Design review of a minibinder against a bacterial DinB-like protein

The target is a bacterial protein containing a DinB-like domain, and the sequence used may be just one domain of it. The site under review is a helical stretch and its flanking loops, with a mix of nonpolar and charged side chains.

Target sequence: MSDTFAPGARAGIDFEGRLDDIRRRLDEVAPAPLPAGLTDPDPGGEERWEAAQVWAHMAEFVGYWHDQLRSVIAEYAGDPVPFGRTKRDAARIAAIELGRHEPVDELARRTREALAAVTGDLAGLSTAEWKAAGLHETVGVMDLEAIVERFIVGHMEEHLDQLKGLATATATATD

Starting binder, 76 residues: SAALEREMYRLIERLAEIDPGLAERVRRIVAAGQELAAENAARAGRRSRRRRGRLSDPLTRAIIEHLRRRIALKTR

This is the structural model for those sequences.
Amino acid sequence: MSDTFAPGARAGIDFEGRLDDIRRRLDEVAPAPLPAGLTDPDPGGEERWEAAQVWAHMAEFVGYWHDQLRSVIAEYAGDPVPFGRTKRDAARIAAIELGRHEPVDELARRTREALAAVTGDLAGLSTAEWKAAGLHETVGVMDLEAIVERFIVGHMEEHLDQLKGLATATATATD
Amino acid sequence: SAALEREMYRLIERLAEIDPGLAERVRRIVAAGQELAAENAARAGRRSRRRRGRLSDPLTRAIIEHLRRRIALKTR
């Protein structure tokens, strides 16, 4: 029987395969015209985004959470390491609002580069490193597996789903 | 920090020479961030001799990175 948060040992958590699928999905959506419309509000949130804002966010958050992951690994010595931010973080908000005016091909390039860096780092982590834990201000204690799932892999999947949803709605409206 | 702020404003002026509309949008984001910082300090009960809030270093770095990318694209 494995521990609840044992990294890489859990069936159903295949970060390598999911990151490869995320890369494939990015390559498919990046050359497509930006869809019109606004995303649905997230549960507990009120903000709805244009596709350009989703792109700007993807291009910024992967690198941000990768740096946070690396800090947690480097600083962990038995006590969970404070890390992260909330959606009200000013640098996050600025990156979205400034980045939404950048060319999509540049945002896609940055997103791919950040994902490649995370993928390489995760492949090299030892069993000991996977046991590191962070303390998030609103989520609480999280081991590395939970951090990667919530803030990187699952987060990317959610935003790619948002872009797909906008594209589907746009295609329906133009019929 | 003061050094990061000086670099940010230098880059805004540089961008204003090549894309004044985008430079103005950046100035508005900076001003909004300074207002929020001042509001948060007042809400926390901190007294400040500064008339405007100070942007955090992470926010200032994010703006600098954006400015550098936009200037590089315009001068390629």

All structures and outcomes here are model predictions, and experiments might show something different. Each round edits the best design so far, called the reference, and is compared with it. The starting binder is the first reference, and it has no reliable placement on the target.

Round 1, V26I + H66N, falls below the reference in predicted binding. The edits enlarge a nonpolar side chain on binder helix 2 and replace a ring with a small amide on helix 3. Neither design has a dependable pose, so contacts cannot explain the decline.

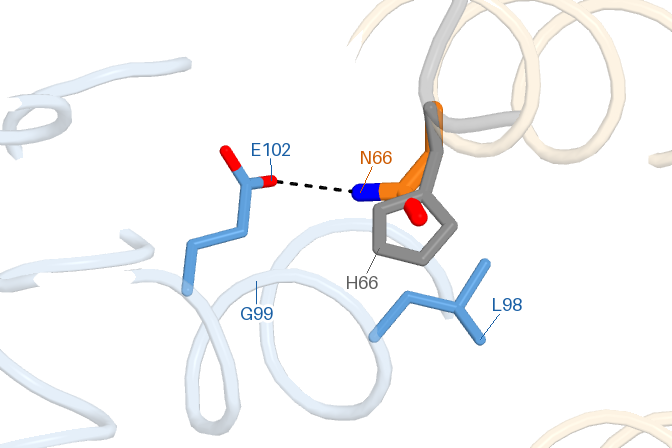
H66N near target L98, G99 and E102, with the old side chain gray, the new one orange and target residues blue. Only one of the repeated predictions is pictured each time, with dashes for its possible hydrogen bonds; some don't hold up in repeat predictions, and the text doesn't count them.

For round 2, L59K + R69Q, the predicted outcome is a loss of affinity. Helix 3 gains a positive charge in place of a leucine and loses one further along. The placement remains uncertain, and neither edit can be tied to a target residue.

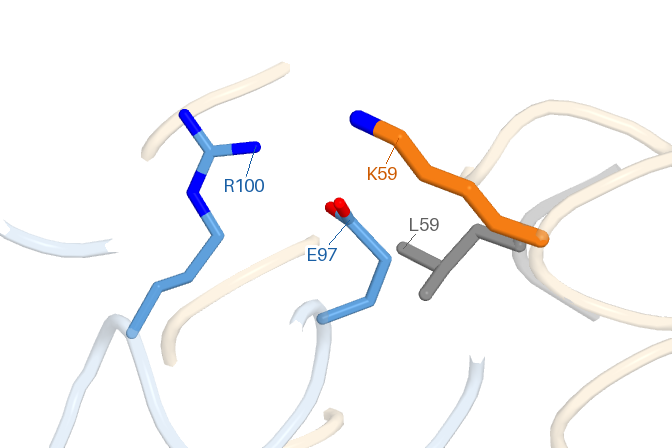
L59K near target E97 and R100, with the old binder laid onto the new pose.

Round 3 brings R25E + L59Y, and modelled affinity is about maintained. A charge reverses on helix 2 and an aromatic ring appears on helix 3. With no settled interface, this says little about either position, and the starting binder stays the reference.

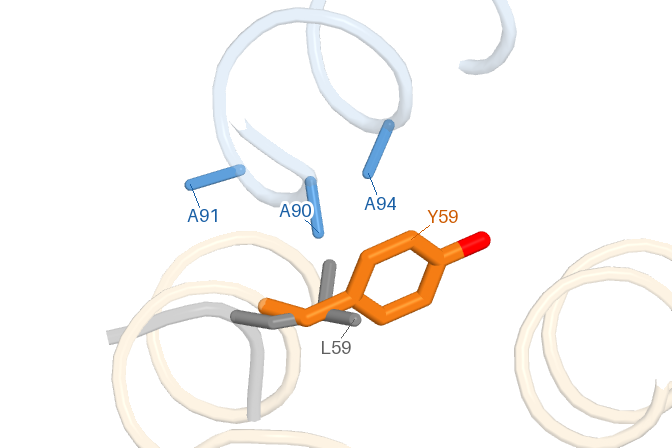
L59Y with target A90, A91 and A94.

In round 4, the computed effect of R70L + A72E on binding is strongly favorable. The binder now takes a credible pose, with its new L70 on helix 3 resting against target L98 and H101, while E72 makes no lasting contact. Leucine plausibly suits this nonpolar spot better than charged arginine, although the edits are not tested apart. Both are carried forward in the new reference.

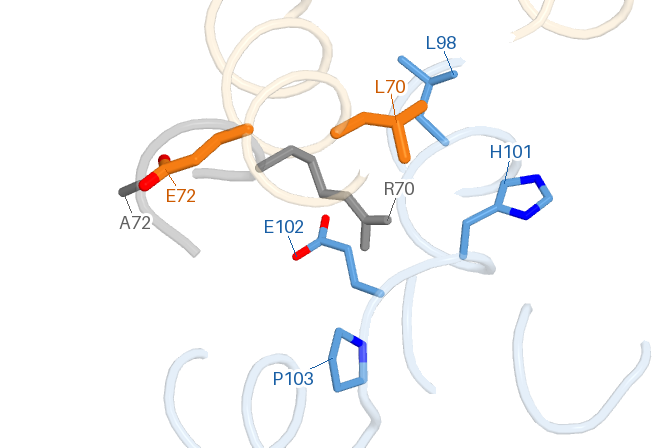
R70L + A72E with target L98, H101, E102 and P103.

Round 5, R25Q + L36P, leaves a much weaker predicted binder. On helix 2, R25 had lain along target E97 and formed a salt bridge with it; glutamine instead hydrogen-bonds to target H101. Proline gives up the contact of binder L36 with target R88 and may distort the helix. Binder I29 also moves from target A90, I93 and E97 toward L98, so the damage spreads beyond the edited positions.

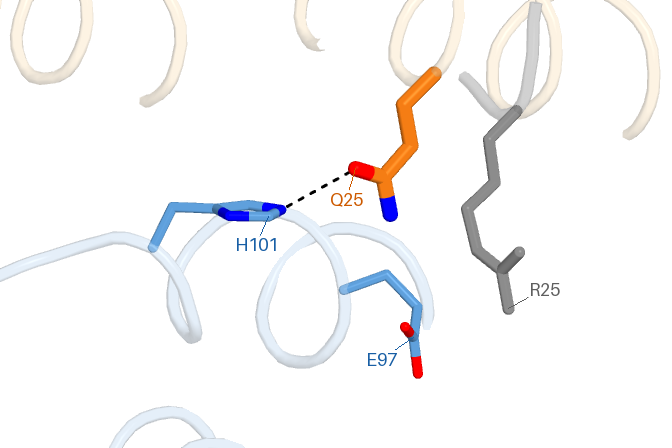
R25Q with target E97 and H101.

Round 6 places I29Q + L36M far below the reference in predicted binding. Binder I29 had nestled among target A90, I93, A94 and E97, whereas glutamine only grazes E97, and M36 has no steady hold on target R88. The pose shifts, costing binder R25 its packing with E97, E39 its salt bridge to R88, and I63 its contact with A90. A polar amide is probably a poor match for the largely nonpolar patch under position 29.

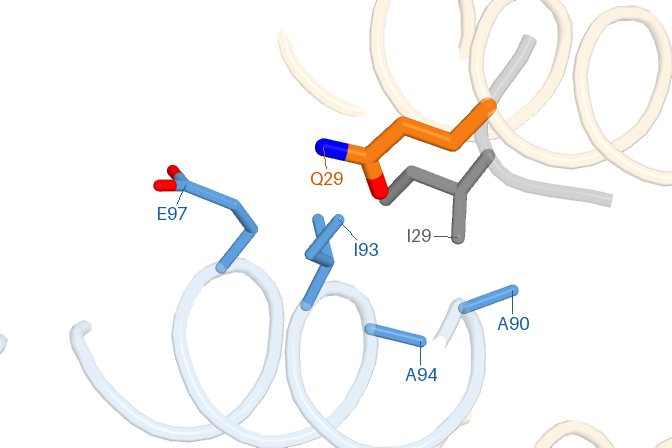
I29Q with target A90, I93, A94 and E97.

For round 7, R25L + E39S, the prediction is a large loss of affinity. The edits remove the salt bridges from binder R25 to target E97 and from binder E39 to target R88. L25 settles against target L98, S39 finds no steady partner, and the pose shifts, again drawing binder I29 toward L98. These charge pairs may keep helix 2 in register.

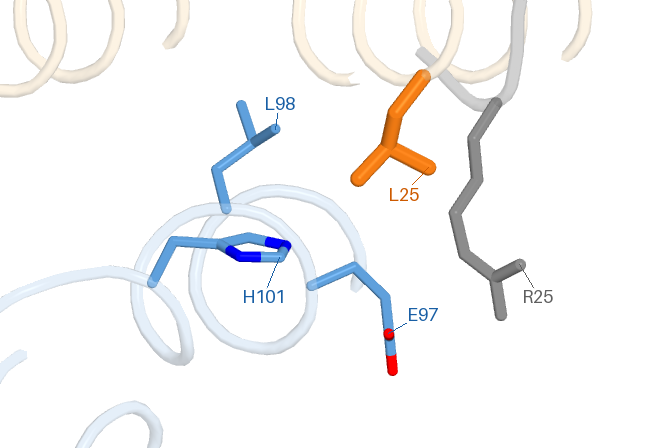
R25L with target E97, L98 and H101.

Round 8 brings R25A + L70Q, and modelled affinity worsens sharply. Alanine cannot pair with target E97, and glutamine puts a polar group where leucine met target L98 and H101. The binder no longer has a reliable pose, and either edit could be responsible.

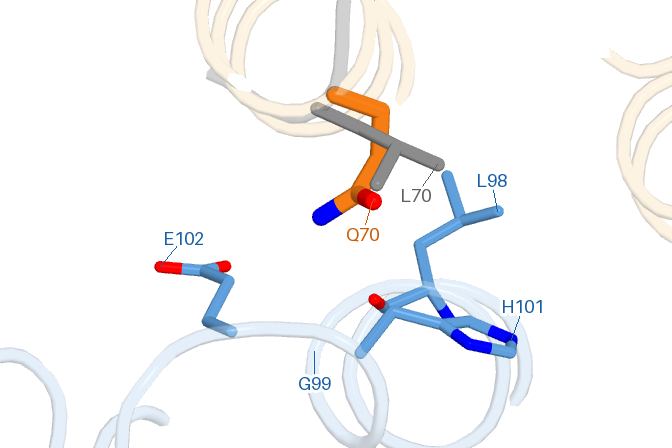
L70Q with target L98, G99, H101 and E102, the variant laid onto the earlier design's pose.

In round 9, the computed effect of A42R + A62S is favorable. Position 42 on helix 2 makes no steady target contact before or after, and position 62 on helix 3 just brushes target A91 as either residue. Binder R43 comes near the like-charged target R88, which would not be expected to help. The contacts do not explain the gain, but both edits enter the reference.

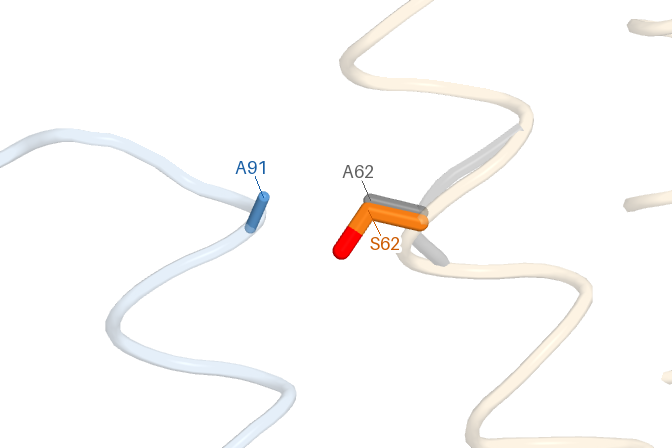
A62S with target A91.

Round 10, L67F + L73Y, leaves a much weaker predicted binder. On helix 3, F67 still meets target L98 as leucine did, while Y73 keeps target P103 but loses E102. On helix 2, binder L22, R25 and I29 lose their packing with target L98, E97 and A90, respectively. The bulkier rings may prevent both helices from seating together.

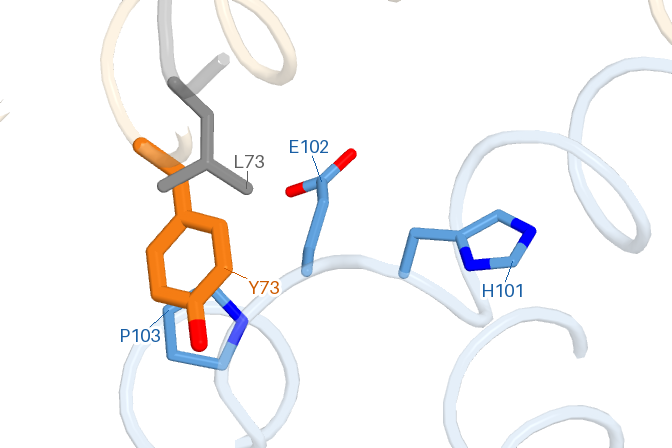
L73Y with target H101, E102 and P103.

Round 11 places L22V + L36F below the reference in predicted binding. At position 22 on helix 2, the shorter valine touches target H101 instead of L98, while F36 retains the contact with target R88. Reduced cover over L98 is a reasonable explanation, though the phenylalanine may contribute.

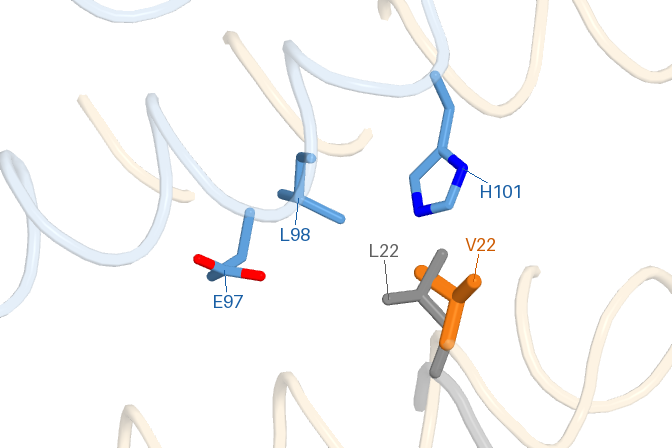
L22V with target E97, L98 and H101.

For round 12, L22F + L70M, the predicted outcome is a large loss of affinity. Both binder leucines had pressed against target L98, and with their replacements no dependable pose is found. Since phenylalanine and methionine are also nonpolar, the result suggests that shape matters around L98 as well as hydrophobicity.

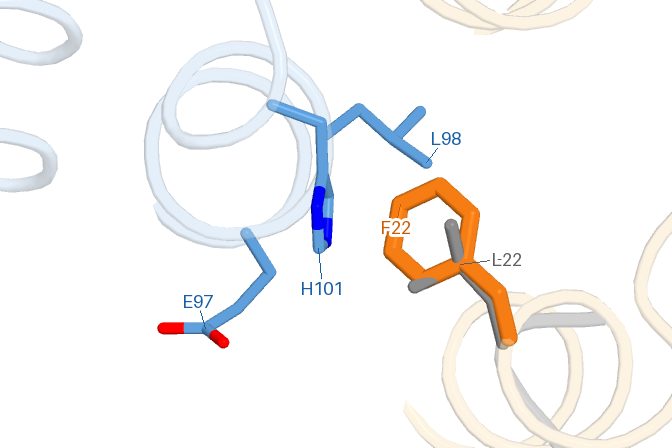
L22F with target E97, L98 and H101, the variant laid onto the earlier design's pose.

Round 13 brings L22K + I63N, and modelled affinity drops steeply. Lysine introduces a charge where binder L22 met target L98, and asparagine a polar amide where I63, on helix 3, met target A90. The placement becomes uncertain, perhaps because these nonpolar partners cannot compensate polar groups for the water they would shed.

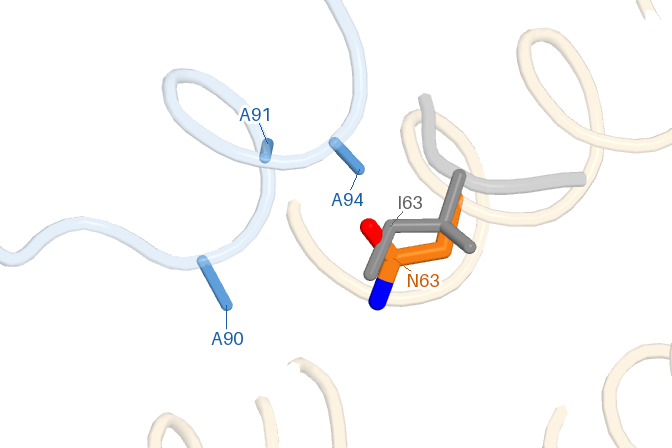
I63N with target A90, A91 and A94, the variant laid onto the earlier design's pose.

In round 14, the computed effect of R25H is strongly unfavorable. Histidine still touches target E97 but forms no salt bridge, and binder L67 loses its contact with target L98. Removing the like-charge approach of R25 to target R100 does not make up for this. As a lone edit, it is the clearest evidence that arginine matters here, probably for its reach and positive charge.

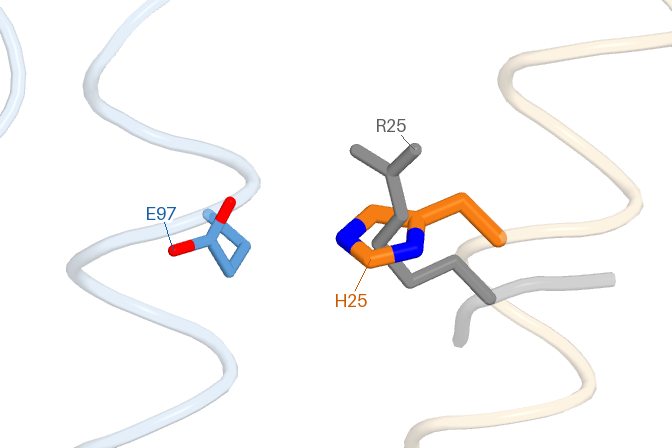
R25H with target E97.

Round 15, H66N, leaves a stronger predicted binder. Asparagine sits against target A95 and L98 just as histidine did, and binder R43 is no longer close to target R88. A smaller side chain or relief of that repulsion could explain the gain. The same edit was part of the decline in round 1, but there it came with V26I on a binder without a settled pose. H66N joins the reference.

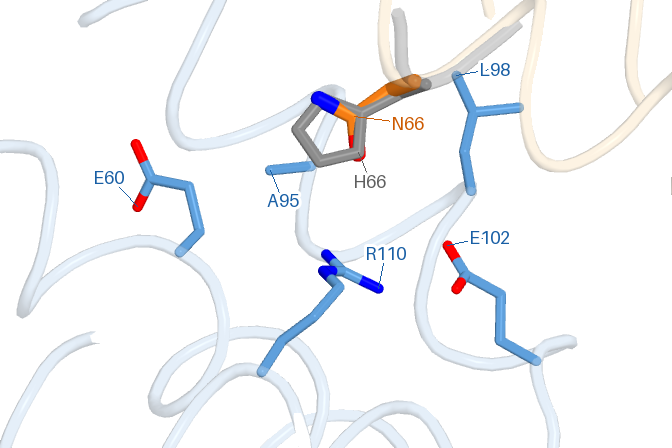
H66N with target E60, A95, L98, E102 and R110.

Round 16 places I63T + R69Q far below the reference in predicted binding. On helix 3, I63 had covered target A90 and A91, while R69 formed a salt bridge with target E102 and lay against R110 despite their like charges. Threonine offers less nonpolar surface and glutamine has no charge. The variant has no reliable pose, and the share of each edit is unknown.

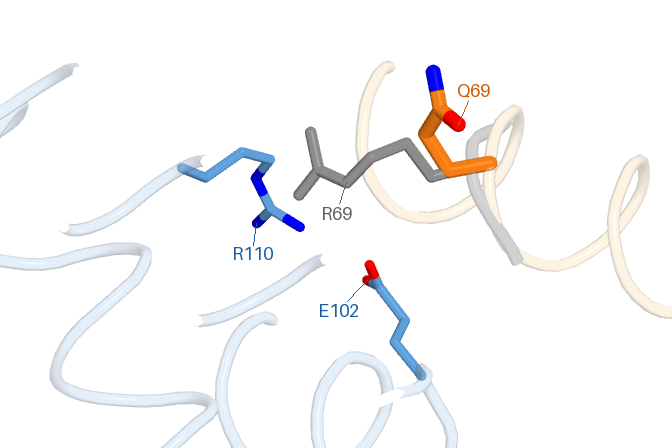
R69Q with target E102 and R110, the variant laid onto the earlier design's pose.

For round 17, E39A + L59F, the prediction is a loss of affinity. Alanine drops the salt bridge from binder E39 to target R88. At position 59, phenylalanine keeps target A91 but touches D89 in place of A90. The missing charge pair is a plausible cause, in line with round 7, though the ring may also fit less well.

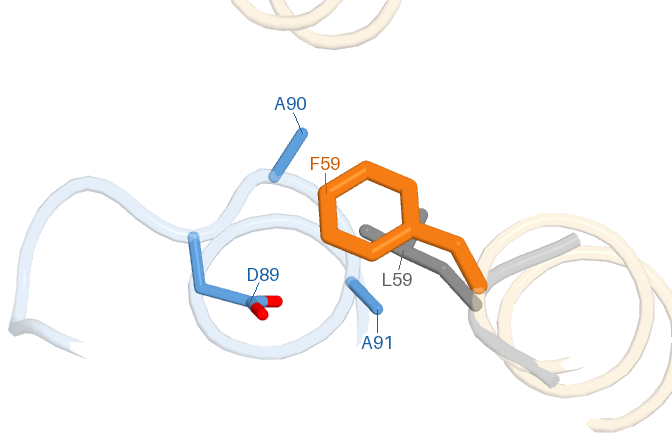
L59F with target D89, A90 and A91.

Round 18 brings N66L + R69E, and modelled affinity worsens greatly. Leucine replaces the amide that lay against target A95 and L98, and glutamate puts a negative charge where binder R69 paired with target E102. No trustworthy pose remains. Repulsion from E102 may outweigh any attraction to target R110, but the leucine cannot be cleared of a role.

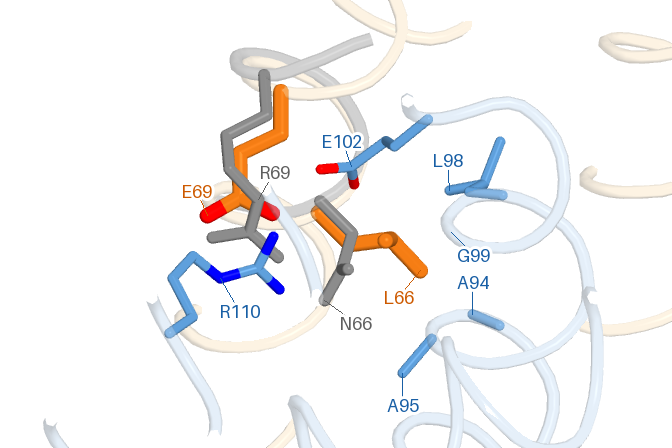
N66L + R69E with target A94, A95, L98, G99, E102 and R110, the variant laid onto the earlier design's pose.

The best design overall is the reference from round 15, which carries A42R + A62S + H66N + R70L + A72E. It has a confidently modelled interface and is predicted to bind far better than the start.

Best binder sequence: SAALEREMYRLIERLAEIDPGLAERVRRIVAAGQELAAENARRAGRRSRRRRGRLSDPLTRSIIENLRRLIELKTR

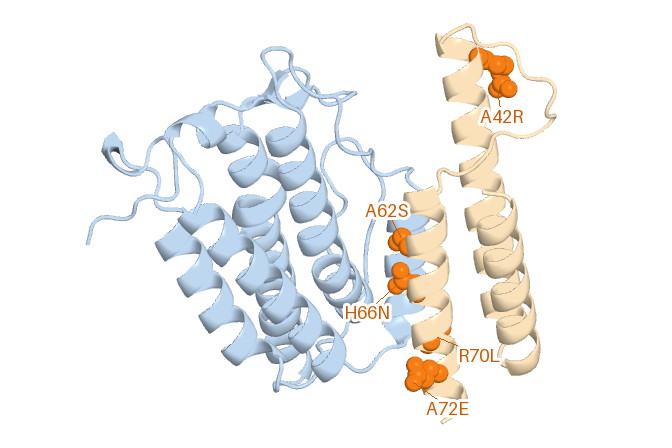
The whole final complex, with the target pale blue, the binder pale orange and side chains that differ from the start as orange spheres.

The predictions favor a binder that lays helices 2 and 3 over the nonpolar face of the target helix. Target L98 is the center, surrounded by binder L22, V26, N66, L67 and L70. Leucine is the preferred side chain among those tried at 22, 67 and 70, and asparagine does better than histidine at 66. Binder I29, L59 and I63 cover the alanine-rich surface around target A90, while L36 meets target R88 and L73 meets target E102 and P103. Medium-sized aliphatic side chains appear to suit these positions.

Around that core, the models favor complementary charges: binder R25 for target E97, E39 for R88, and R69 for E102. They argue against removing those charges, putting polar groups at 22, 29, 63 or 70, substituting aromatic rings for the interface leucines, or placing proline within helix 2. Only R25H and H66N are tested alone, so the preferences at other positions are inferences from paired edits.